# Designing a minibinder against a PilT-like protein

The target is a PilT-like protein from Caulobacteraceae.

Target sequence: MITVDSNVFVYLYDDRAPEKAATAEVVVRALAERKSAVALQVVGEVQNVLRRKFKTPNWKAAQVGHNLLQAFETFSYSRDAVDRALGQLSTGRFSYWDALLLASADEAGCTTLLSEDMKSGDRLGNVEIVNPFAPDGGLSARARELLEA

Starting binder sequence: LGALFPILAWSAARRLGAKAEDVDKVLARIQANPEISRMIAGIKSVSSEDFAEMARLGARYAKNGDEEAFRRLLELIRRVYEEERRRRQ

Backbone model:
Amino acid sequence: MITVDSNVFVYLYDDRAPEKAATAEVVVRALAERKSAVALQVVGEVQNVLRRKFKTPNWKAAQVGHNLLQAFETFSYSRDAVDRALGQLSTGRFSYWDALLLASADEAGCTTLLSEDMKSGDRLGNVEIVNPFAPDGGLSARARELLEA
Amino acid sequence: LGALFPILAWSAARRLGAKAEDVDKVLARIQANPEISRMIAGIKSVSSEDFAEMARLGARYAKNGDEEAFRRLLELIRRVYEEERRRRQ
């Protein structure tokens, strides 16, 4: 099962990166058609970034969050995922929130996290991190392979 | 597609050069039509070609007030909905 970091949804609203916005559309449509799950942590992050980065009004950011909840199955983190994230934080390999997303995705049965901000090819448990963006902003070859399988 | 349509349509129309406020108005007009809103909610998938055409028609309306483009947009949404509904029966 493939899940996604918040930045992919945020790129849909980023006027400064039209190539990545187009790629994000492809990714999001593919995830919805596969009935992929999205972390509740990611839903919260999307509304927060929209409000902070793009000055989206509260009601509009909330509507985006509601639309995500309607479109995707969701998962959250457990106490064990927090313990694993704290362990990863102590080594410095991942930030706390990145480790928590990976650990909760692992618990939910995800095998891939699409994320630009983490090192592609790195992993936690059964979750492989894959950058969905090629250097030109298009869909990366690995992400295309995974989304088309 | 249903719940994602406002998000994805916004993004696509913005990339085509339509102003944010004009795209908001187009989406509001679509959402105010109960028949069309039900059709969008019933569409689970749409081809990349059909979605791109929806975005082009919406952007033409948003930028130019092209009422013909809006009418063609609604016709395309209905066509996609009816094609998917037939396949499910």
């Amino acid at each position: 099962m493939i899940t996604v970091d918040s930045n992919v949804f945020v790129y849909l609203y980023d006027d400064r990166a039209p190539e990545k916005a187009a790629t994000a559309e492809v990714v999001v449509r593919a995830l919805a058609e596969r009935k992929s799950a999205v972390a509740l942590q990611v839903v919260g992050e999307v509304q927060n970034v929209l409000r902070r980065k793009f000055k989206t009004p509260n009601w509009k950011a909330a509507q985006v969050g509601h639309n995500l909840l309607q479109a995707f199955e969701t998962f959250s983190y457990s106490r064990d995922a927090v313990d694993r994230a704290l362990g990863q934080l102590s080594t410095g390999r991942f930030s706390y929130w990145d480790a928590l997303l990976l650990a909760s995705a692992d618990e939910a049965g995800c095998t891939t996290l699409l994320s630009e901000d983490m090192k592609s090819g790195d992993r936690l448990g059964n979750v492989e991190i894959v950058n969905p963006f090629a250097p030109d902003g298009g869909l990366s070859a690995r992400a295309r392979e995974l989304l088309e399988a | 597609l249903g719940a994602l349509f406002p998000i994805l349509a916004w993004s696509a129309a913005r990339r085509l050069g339509a102003k944010a406020e004009d795209v908001d108005k187009v989406l509001a007009r679509i959402q105010a039509n109960p028949e069309i809103s039900r059709m969008i909610a019933g569409i689970k998938s749409v081809s990349s070609e059909d979605f791109a055409e929806m975005a082009r028609l919406g952007a033409r309306y948003a930028k130019n007030g092209d009422e013909e483009a809006f009418r063609r947009l609604l016709e395309l949404i209905r066509r996609v909905y009816e094609e998917e509904r037939r396949r499910r029966q």

Every structure and every effect on binding described here comes from computation, not experiment.

## Pro6Ala/Leu8Ile

Does Pro6Ala/Leu8Ile cost the starting binder anything? Yes, predicted binding falls sharply, so the starting design remains our baseline.

In the binder's first helix, Leu8 rests against target Leu12, Glu25, Val28 and Arg29, while Pro6 only grazes target Asn67. The new design has no reliable bound structure. Isoleucine branches closer to the backbone and may fit Leu8's site poorly, but either substitution could be responsible.

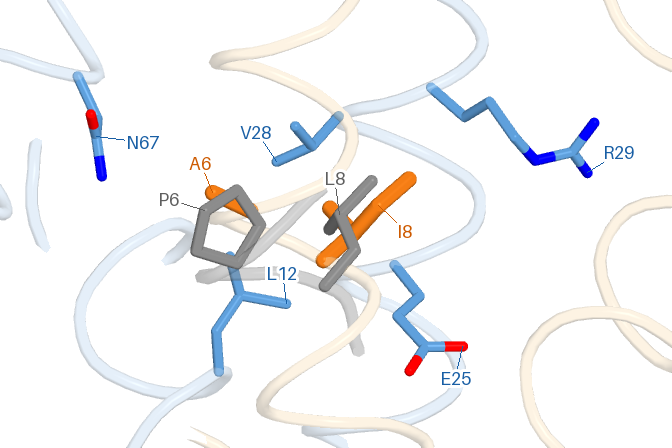
Pro6Ala/Leu8Ile beside target Leu12, Glu25, Val28, Arg29 and Asn67, with old side chains gray, new ones orange and target residues blue. The close-ups each come from a single predicted structure, whose polar contacts are dashed; only those that persist from model to model count as bonds in the text.

## Leu8Glu/Phe51Ile

Does Leu8Glu/Phe51Ile leave binding better or worse than the baseline? Far worse, in the prediction.

Binder Glu8 trades leucine's broad packing for a salt bridge to target Arg29. In helix 4, Ile51 gives up phenylalanine's contact with target Glu25 and only brushes Arg29. The charge pair seems a poor exchange for the lost packing.

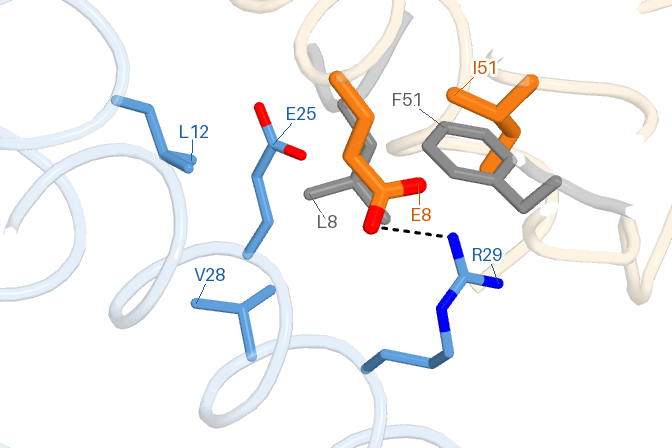
Leu8Glu/Phe51Ile with target Leu12, Glu25, Val28 and Arg29.

## Ser11Trp/Arg14Asn

Does Ser11Trp/Arg14Asn tend to improve or spoil binding? It is predicted to spoil it badly.

In the baseline, binder Ser11 hydrogen-bonds to the backbone of target Leu12, and binder Arg14 pairs with target Asp15. The new design cannot be placed with confidence. Tryptophan may be too large for serine's spot, and asparagine lacks arginine's reach and charge.

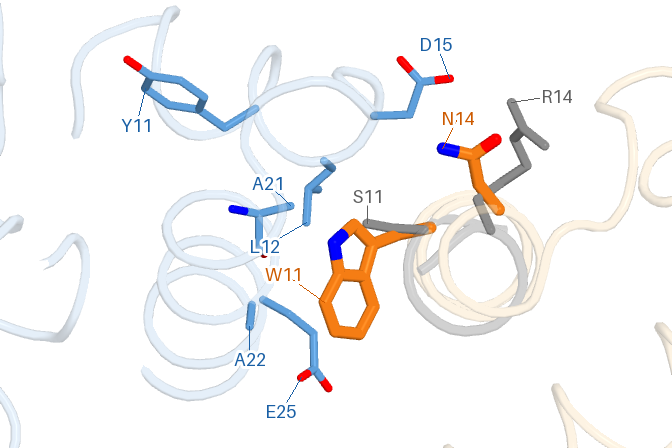
Ser11Trp/Arg14Asn with target Tyr11, Leu12, Asp15, Ala21, Ala22 and Glu25.

## Ala3Leu/Ser11Lys

Is Ala3Leu/Ser11Lys likely to strengthen binding? No, it is expected to weaken it greatly.

Binder Ala3 nestles against target Asn67, Gln70 and Ala71, and binder Ser11 against target Leu12. Enlarging these small residues may hold helix 1 off the surface, though no dependable structure emerges to confirm it.

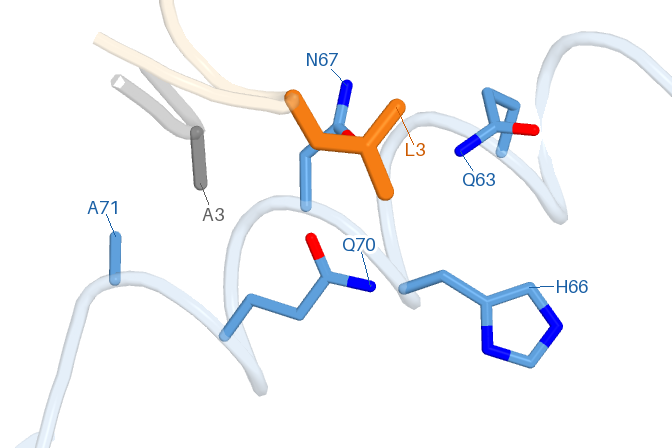
Ala3Leu, laid onto the earlier design's pose, with target Gln63, His66, Asn67, Gln70 and Ala71.

## Pro6Thr/Phe51His

Is there a price for Pro6Thr/Phe51His? Yes, a large loss of predicted binding.

Binder Thr6 skims target Asn67 as proline does, and position 51 moves from target Glu25 to Arg29. Elsewhere, binder Leu4 leaves target Val28, Ala71 and Phe72 for Ala32. Giving up that hydrophobic patch plausibly outweighs the contacts gained.

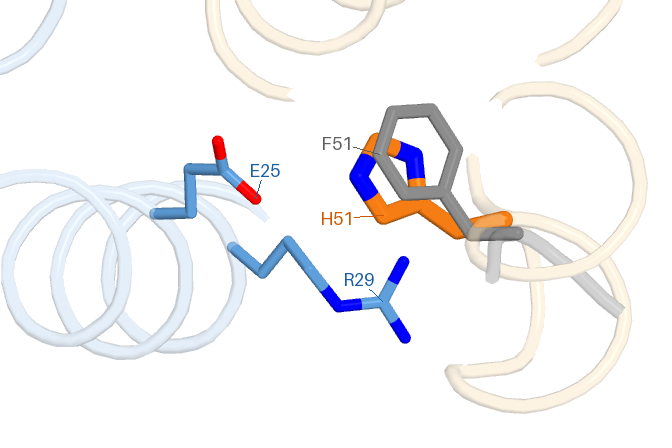
Phe51His with target Glu25 and Arg29.

## Ala3Arg/Arg15Met

Is binding better or worse with Ala3Arg/Arg15Met? Worse, as modelled.

The binder docks differently. Its Arg3 now forms salt bridges with target Asp15 and Glu25, the latter formerly paired with binder Arg15. Its Met15 lands on target Ala71, Phe72 and Glu73. Moving the positive charge along the helix may have reoriented it toward the target's acids.

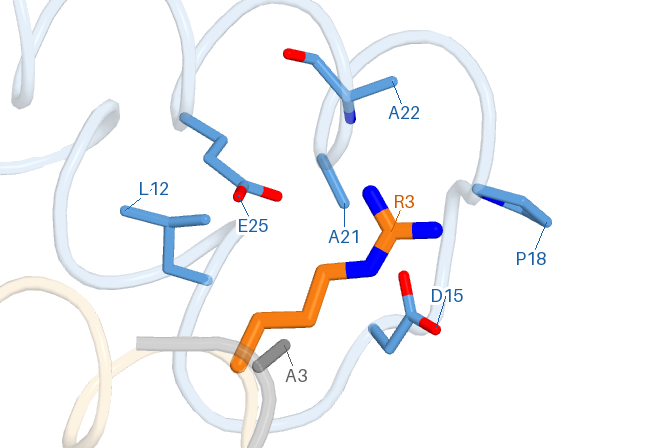
Ala3Arg, with the old binder laid onto the new pose, near target Leu12, Asp15, Ala21 and Glu25.

## Trp10Asp/Pro34Glu

Would Trp10Asp/Pro34Glu improve or spoil binding? It improves predicted binding, and this design becomes the baseline.

Binder position 10 exchanges packing against target Tyr13 for a salt bridge with target Lys60. Binder Arg14 now lies against Tyr13 and hydrogen-bonds to the backbone of target Leu12, while binder Ile7 reaches target Leu68. Glu34, in binder helix 3, has no lasting target contact, so Asp10 is the likelier contributor, although the two are not separated.

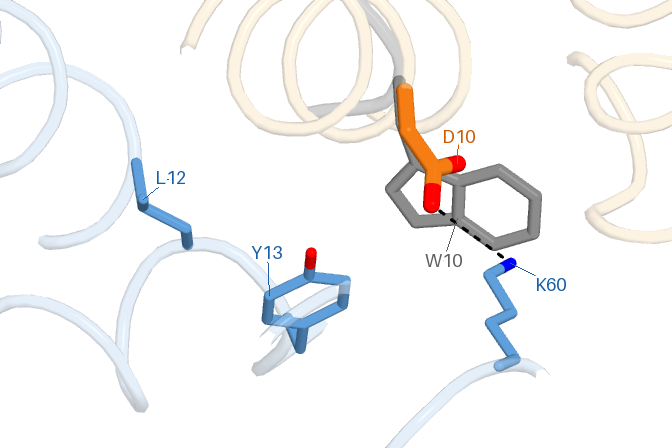
Trp10Asp with target Leu12, Tyr13 and Lys60.

## Arg14Met/Asp24Phe

Is Arg14Met/Asp24Phe likely to tighten binding? No, computed binding is much weaker.

Binder Arg14 pairs with target Asp15, and Asp24, in binder helix 2, pairs with target Lys60 while touching Trp59. Nonpolar replacements can keep neither salt bridge, which may be why no convincing complex is found.

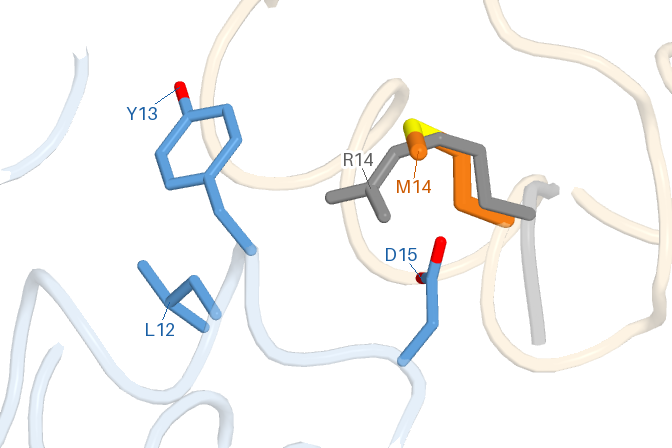
Arg14Met, laid onto the earlier design's pose, with target Leu12, Tyr13 and Asp15.

## Leu4Phe/Asp24Phe

Does Leu4Phe/Asp24Phe cost us binding? Yes, the predicted loss is severe.

Binder Leu4 fits among target Val28, Ala71 and Phe72, where a rigid ring might be crowded. However, the new placement is uncertain, and Asp24Phe again removes a partner of target Lys60, so Phe4 cannot be judged alone.

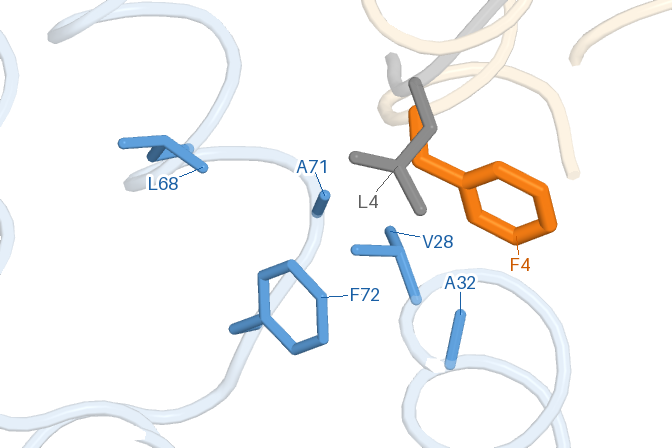
Leu4Phe with target Val28, Ala32, Leu68, Ala71 and Phe72.

## Asp10Tyr/Val26Ala

Does Asp10Tyr/Val26Ala bind better or worse than the baseline? Neither; predicted binding is about equal, and the baseline stays.

Binder Tyr10 drops the salt bridge to target Lys60 and leans on target Tyr13. Helix 1 gains hydrogen bonds to target Glu25 but loses other contacts, and binder position 26 stays off the interface. The Asp10 salt bridge thus appears replaceable.

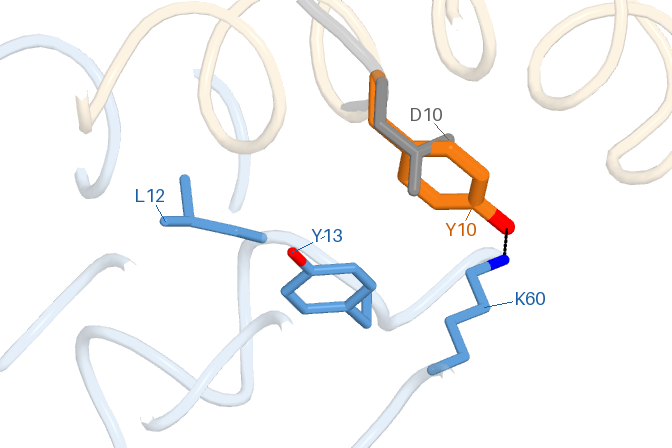
Asp10Tyr with target Leu12, Tyr13 and Lys60.

## Ala3Tyr/Ile7Tyr

Does Ala3Tyr/Ile7Tyr tend to help or harm binding? It is predicted to do great harm.

Binder Ile7 sits among target Tyr13, Val64, Asn67 and Leu68, one helical turn from binder Ala3. Two tyrosines probably overfill this face, but the design yields no trustworthy structure to inspect.

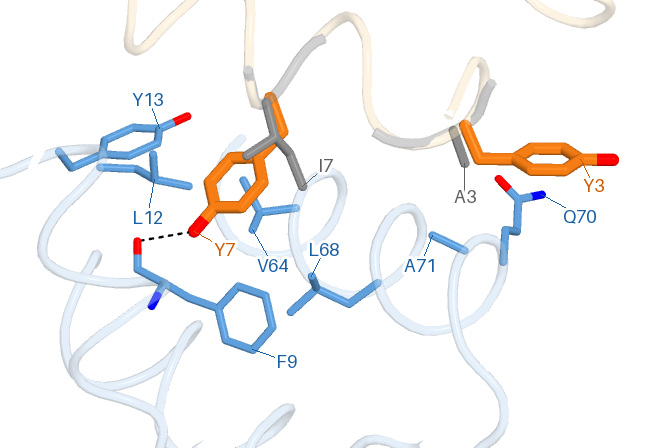
Ala3Tyr/Ile7Tyr with target Phe9, Leu12, Tyr13, Val64, Leu68, Gln70 and Ala71.

## Leu8Lys/Ser11Ile

Should we expect Leu8Lys/Ser11Ile to strengthen binding? No, modelled binding drops steeply.

The bound arrangement is unresolved. Binder Lys8 would bring positive charge to target Leu12, Val28 and Arg29, an unwelcoming setting, and binder Ile11 lacks the hydroxyl that bonds to the target backbone.

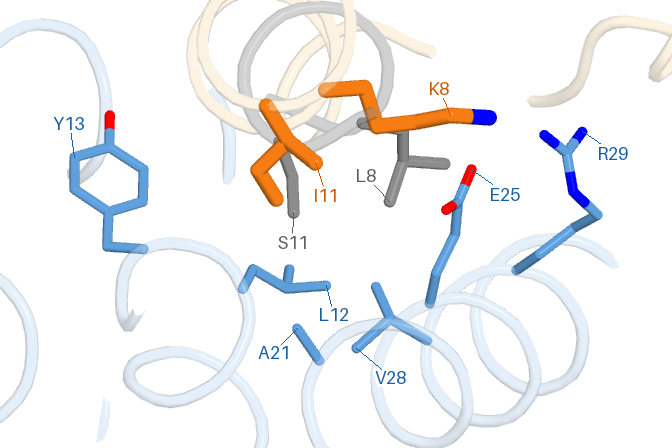
Leu8Lys/Ser11Ile with target Leu12, Tyr13, Ala21, Glu25, Val28 and Arg29.

## Arg14Lys/Lys44Glu

Do we lose anything with Arg14Lys/Lys44Glu? Yes, a great deal of predicted binding.

Binder Lys14 keeps the charge but loses arginine's hold on target Leu12, Tyr13 and Asp15, ending up near the like-charged target Lys60. Binder loop position 44 is peripheral before and after. This suggests that position 14 depends on arginine's flat, hydrogen-bonding guanidinium group as well as its charge.

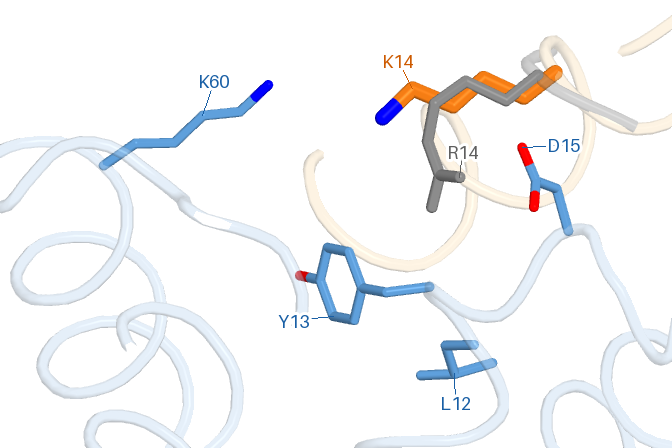
Arg14Lys with target Leu12, Tyr13, Asp15 and Lys60.

## Lys44Pro/Ser48Asp

Does Lys44Pro/Ser48Asp leave binding better or worse? Neither; it is computed to be about the same, so the baseline stands.

In binder helix 4, Asp48 turns a hydrogen bond with target Arg29 into a salt bridge, while Pro44 loses a faint contact with target Glu33. Any gain may be offset as binder Leu8 leaves target Leu12 and binder Phe51 leaves target Glu25.

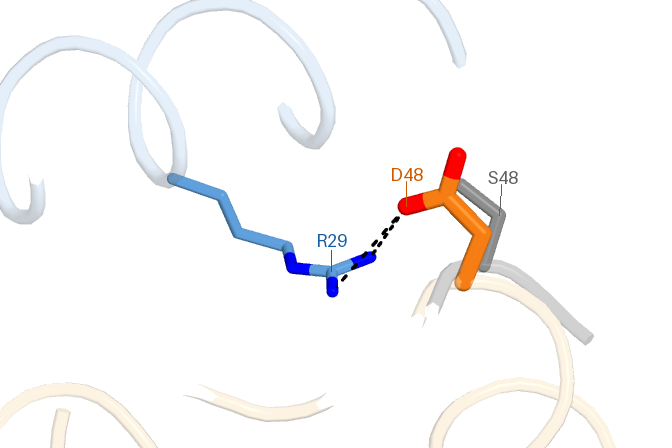
Ser48Asp with target Arg29.

## Ser45Lys/Ser47Tyr

Would Ser45Lys/Ser47Tyr improve or spoil binding? It spoils predicted binding.

Both binder loop positions keep their contacts, 45 against target Glu33 and 47 just reaching target Arg29. The contacts do not explain the decline.

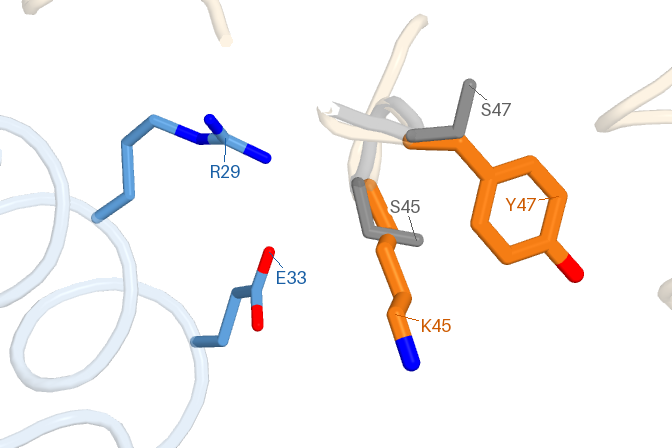
Ser45Lys/Ser47Tyr with target Arg29 and Glu33.

## Leu1Met/Ala12Arg

Is Leu1Met/Ala12Arg likely to strengthen binding? Yes, according to the prediction, and both substitutions join the baseline.

Binder Ala12 hardly reaches target Glu25, whereas the longer, positive Arg12 forms a salt bridge with it. Binder Met1 settles against target Arg29, where Leu1 has no stable contact. Either or both may outweigh the contacts lost, including binder Ser48's hydrogen bond to Arg29.

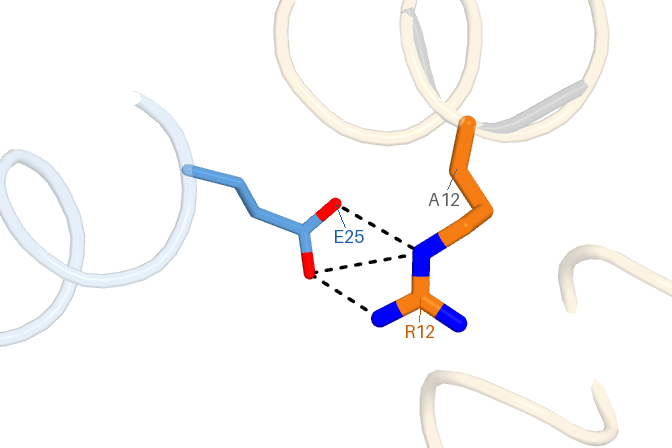
Ala12Arg with target Glu25.

## Ala41Ser/Ser48Asp

Does Ala41Ser/Ser48Asp cost us anything? Yes, predicted binding is far poorer.

Binder Ser48 now only brushes target Arg29, and Asp48 makes no lasting contact here. Position 41, in binder helix 3, is off the interface either way. Ser41 might disturb the binder's fold, but the contacts leave so large a loss unexplained.

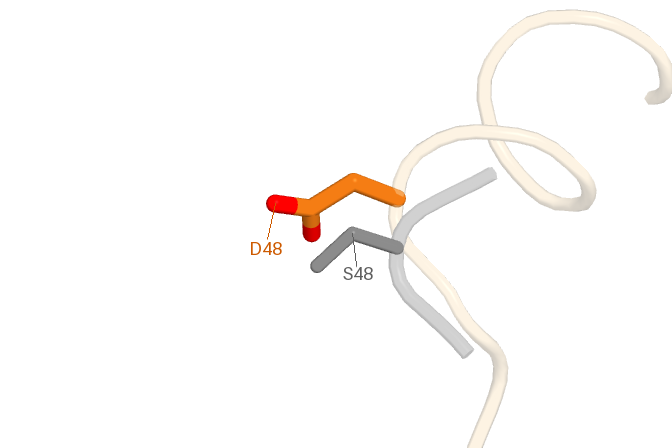
Ser48Asp, with the old binder laid onto the new pose and no target residue close enough to draw.

## Ala9Leu/Ser48Asp

Is binding better or worse with Ala9Leu/Ser48Asp? Better, as modelled, and this design becomes the baseline.

This time binder Asp48 forms the salt bridge with target Arg29, perhaps easing repulsion from binder Arg12, which now lies near that arginine. Binder Leu9 has no steady target contact but might help position helix 1. With three different outcomes, Ser48Asp cannot be credited apart from its context.

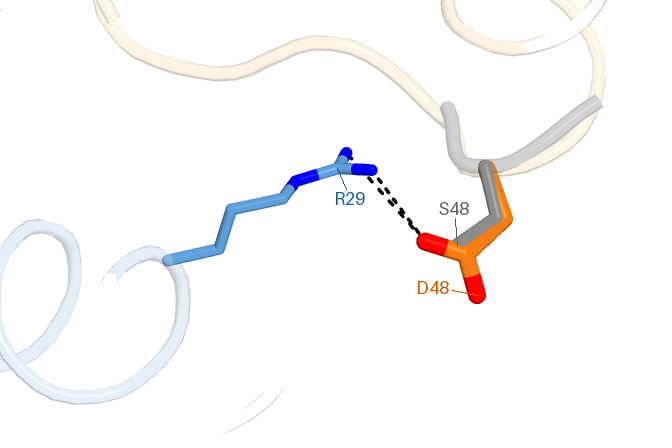
Ser48Asp with target Arg29.

## Ala3Tyr/Arg12Lys

Does Ala3Tyr/Arg12Lys tend to improve or spoil binding? It is predicted to spoil it, and neither substitution is kept.

Binder Tyr3 touches target Gln70 and Ala71 but loses Asn67. Binder Lys12 retains the salt bridge to target Glu25 and no longer crowds Arg29. Bulk at position 3 is therefore a plausible cause, though not an isolated one.

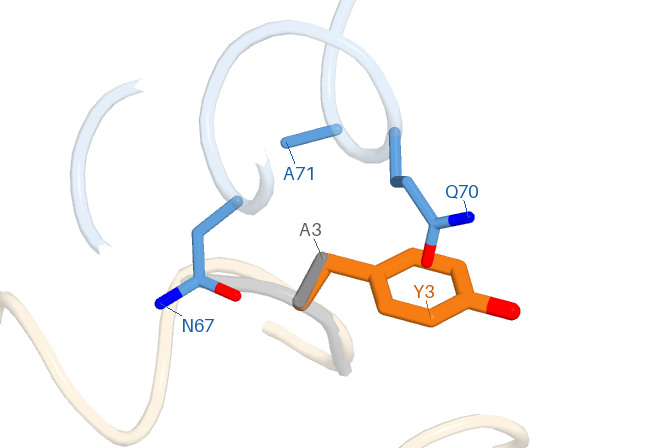
Ala3Tyr with target Asn67, Gln70 and Ala71.

## What this target wants from a binder

The best design overall is: MGALFPILLDSRARRLGAKAEDVDKVLARIQANEEISRMIAGIKSVSDEDFAEMARLGARYAKNGDEEAFRRLLELIRRVYEEERRRRQ

It carries Leu1Met/Ala9Leu/Trp10Asp/Ala12Arg/Pro34Glu/Ser48Asp, has a confidently modelled interface, and is predicted to bind far better than the starting design.

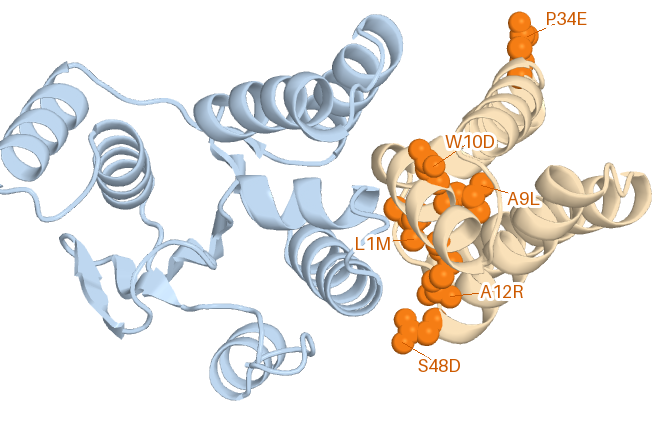
The whole final complex, with the target pale blue, the binder pale orange and side chains that differ from the start as orange spheres.

The predictions favor a closely fitted face on binder helix 1. Medium aliphatic side chains at Leu4, Ile7 and Leu8 cover target Leu12, Tyr13, Val28, Val64, Leu68, Ala71 and Phe72. Small residues flank them: Ala3, and Ser11 with its hydrogen bond to the target backbone.

Around that core, they favor complementary charges: binder Arg14 for target Asp15, binder Arg12 and Arg15 for target Glu25, and binder Asp24 and Asp10 for target Lys60, although tyrosine appears tolerated at position 10. Binder Asp48 can pair with target Arg29, but its value depends on the accompanying substitutions.

Because substitutions come in pairs, each single-position preference is an inference. With that caution, the predictions argue against bulk at binder positions 3 and 11, aromatic rings at 4, 7 and 24, charge at 8, and replacing Phe51 or Arg14, the latter even with lysine.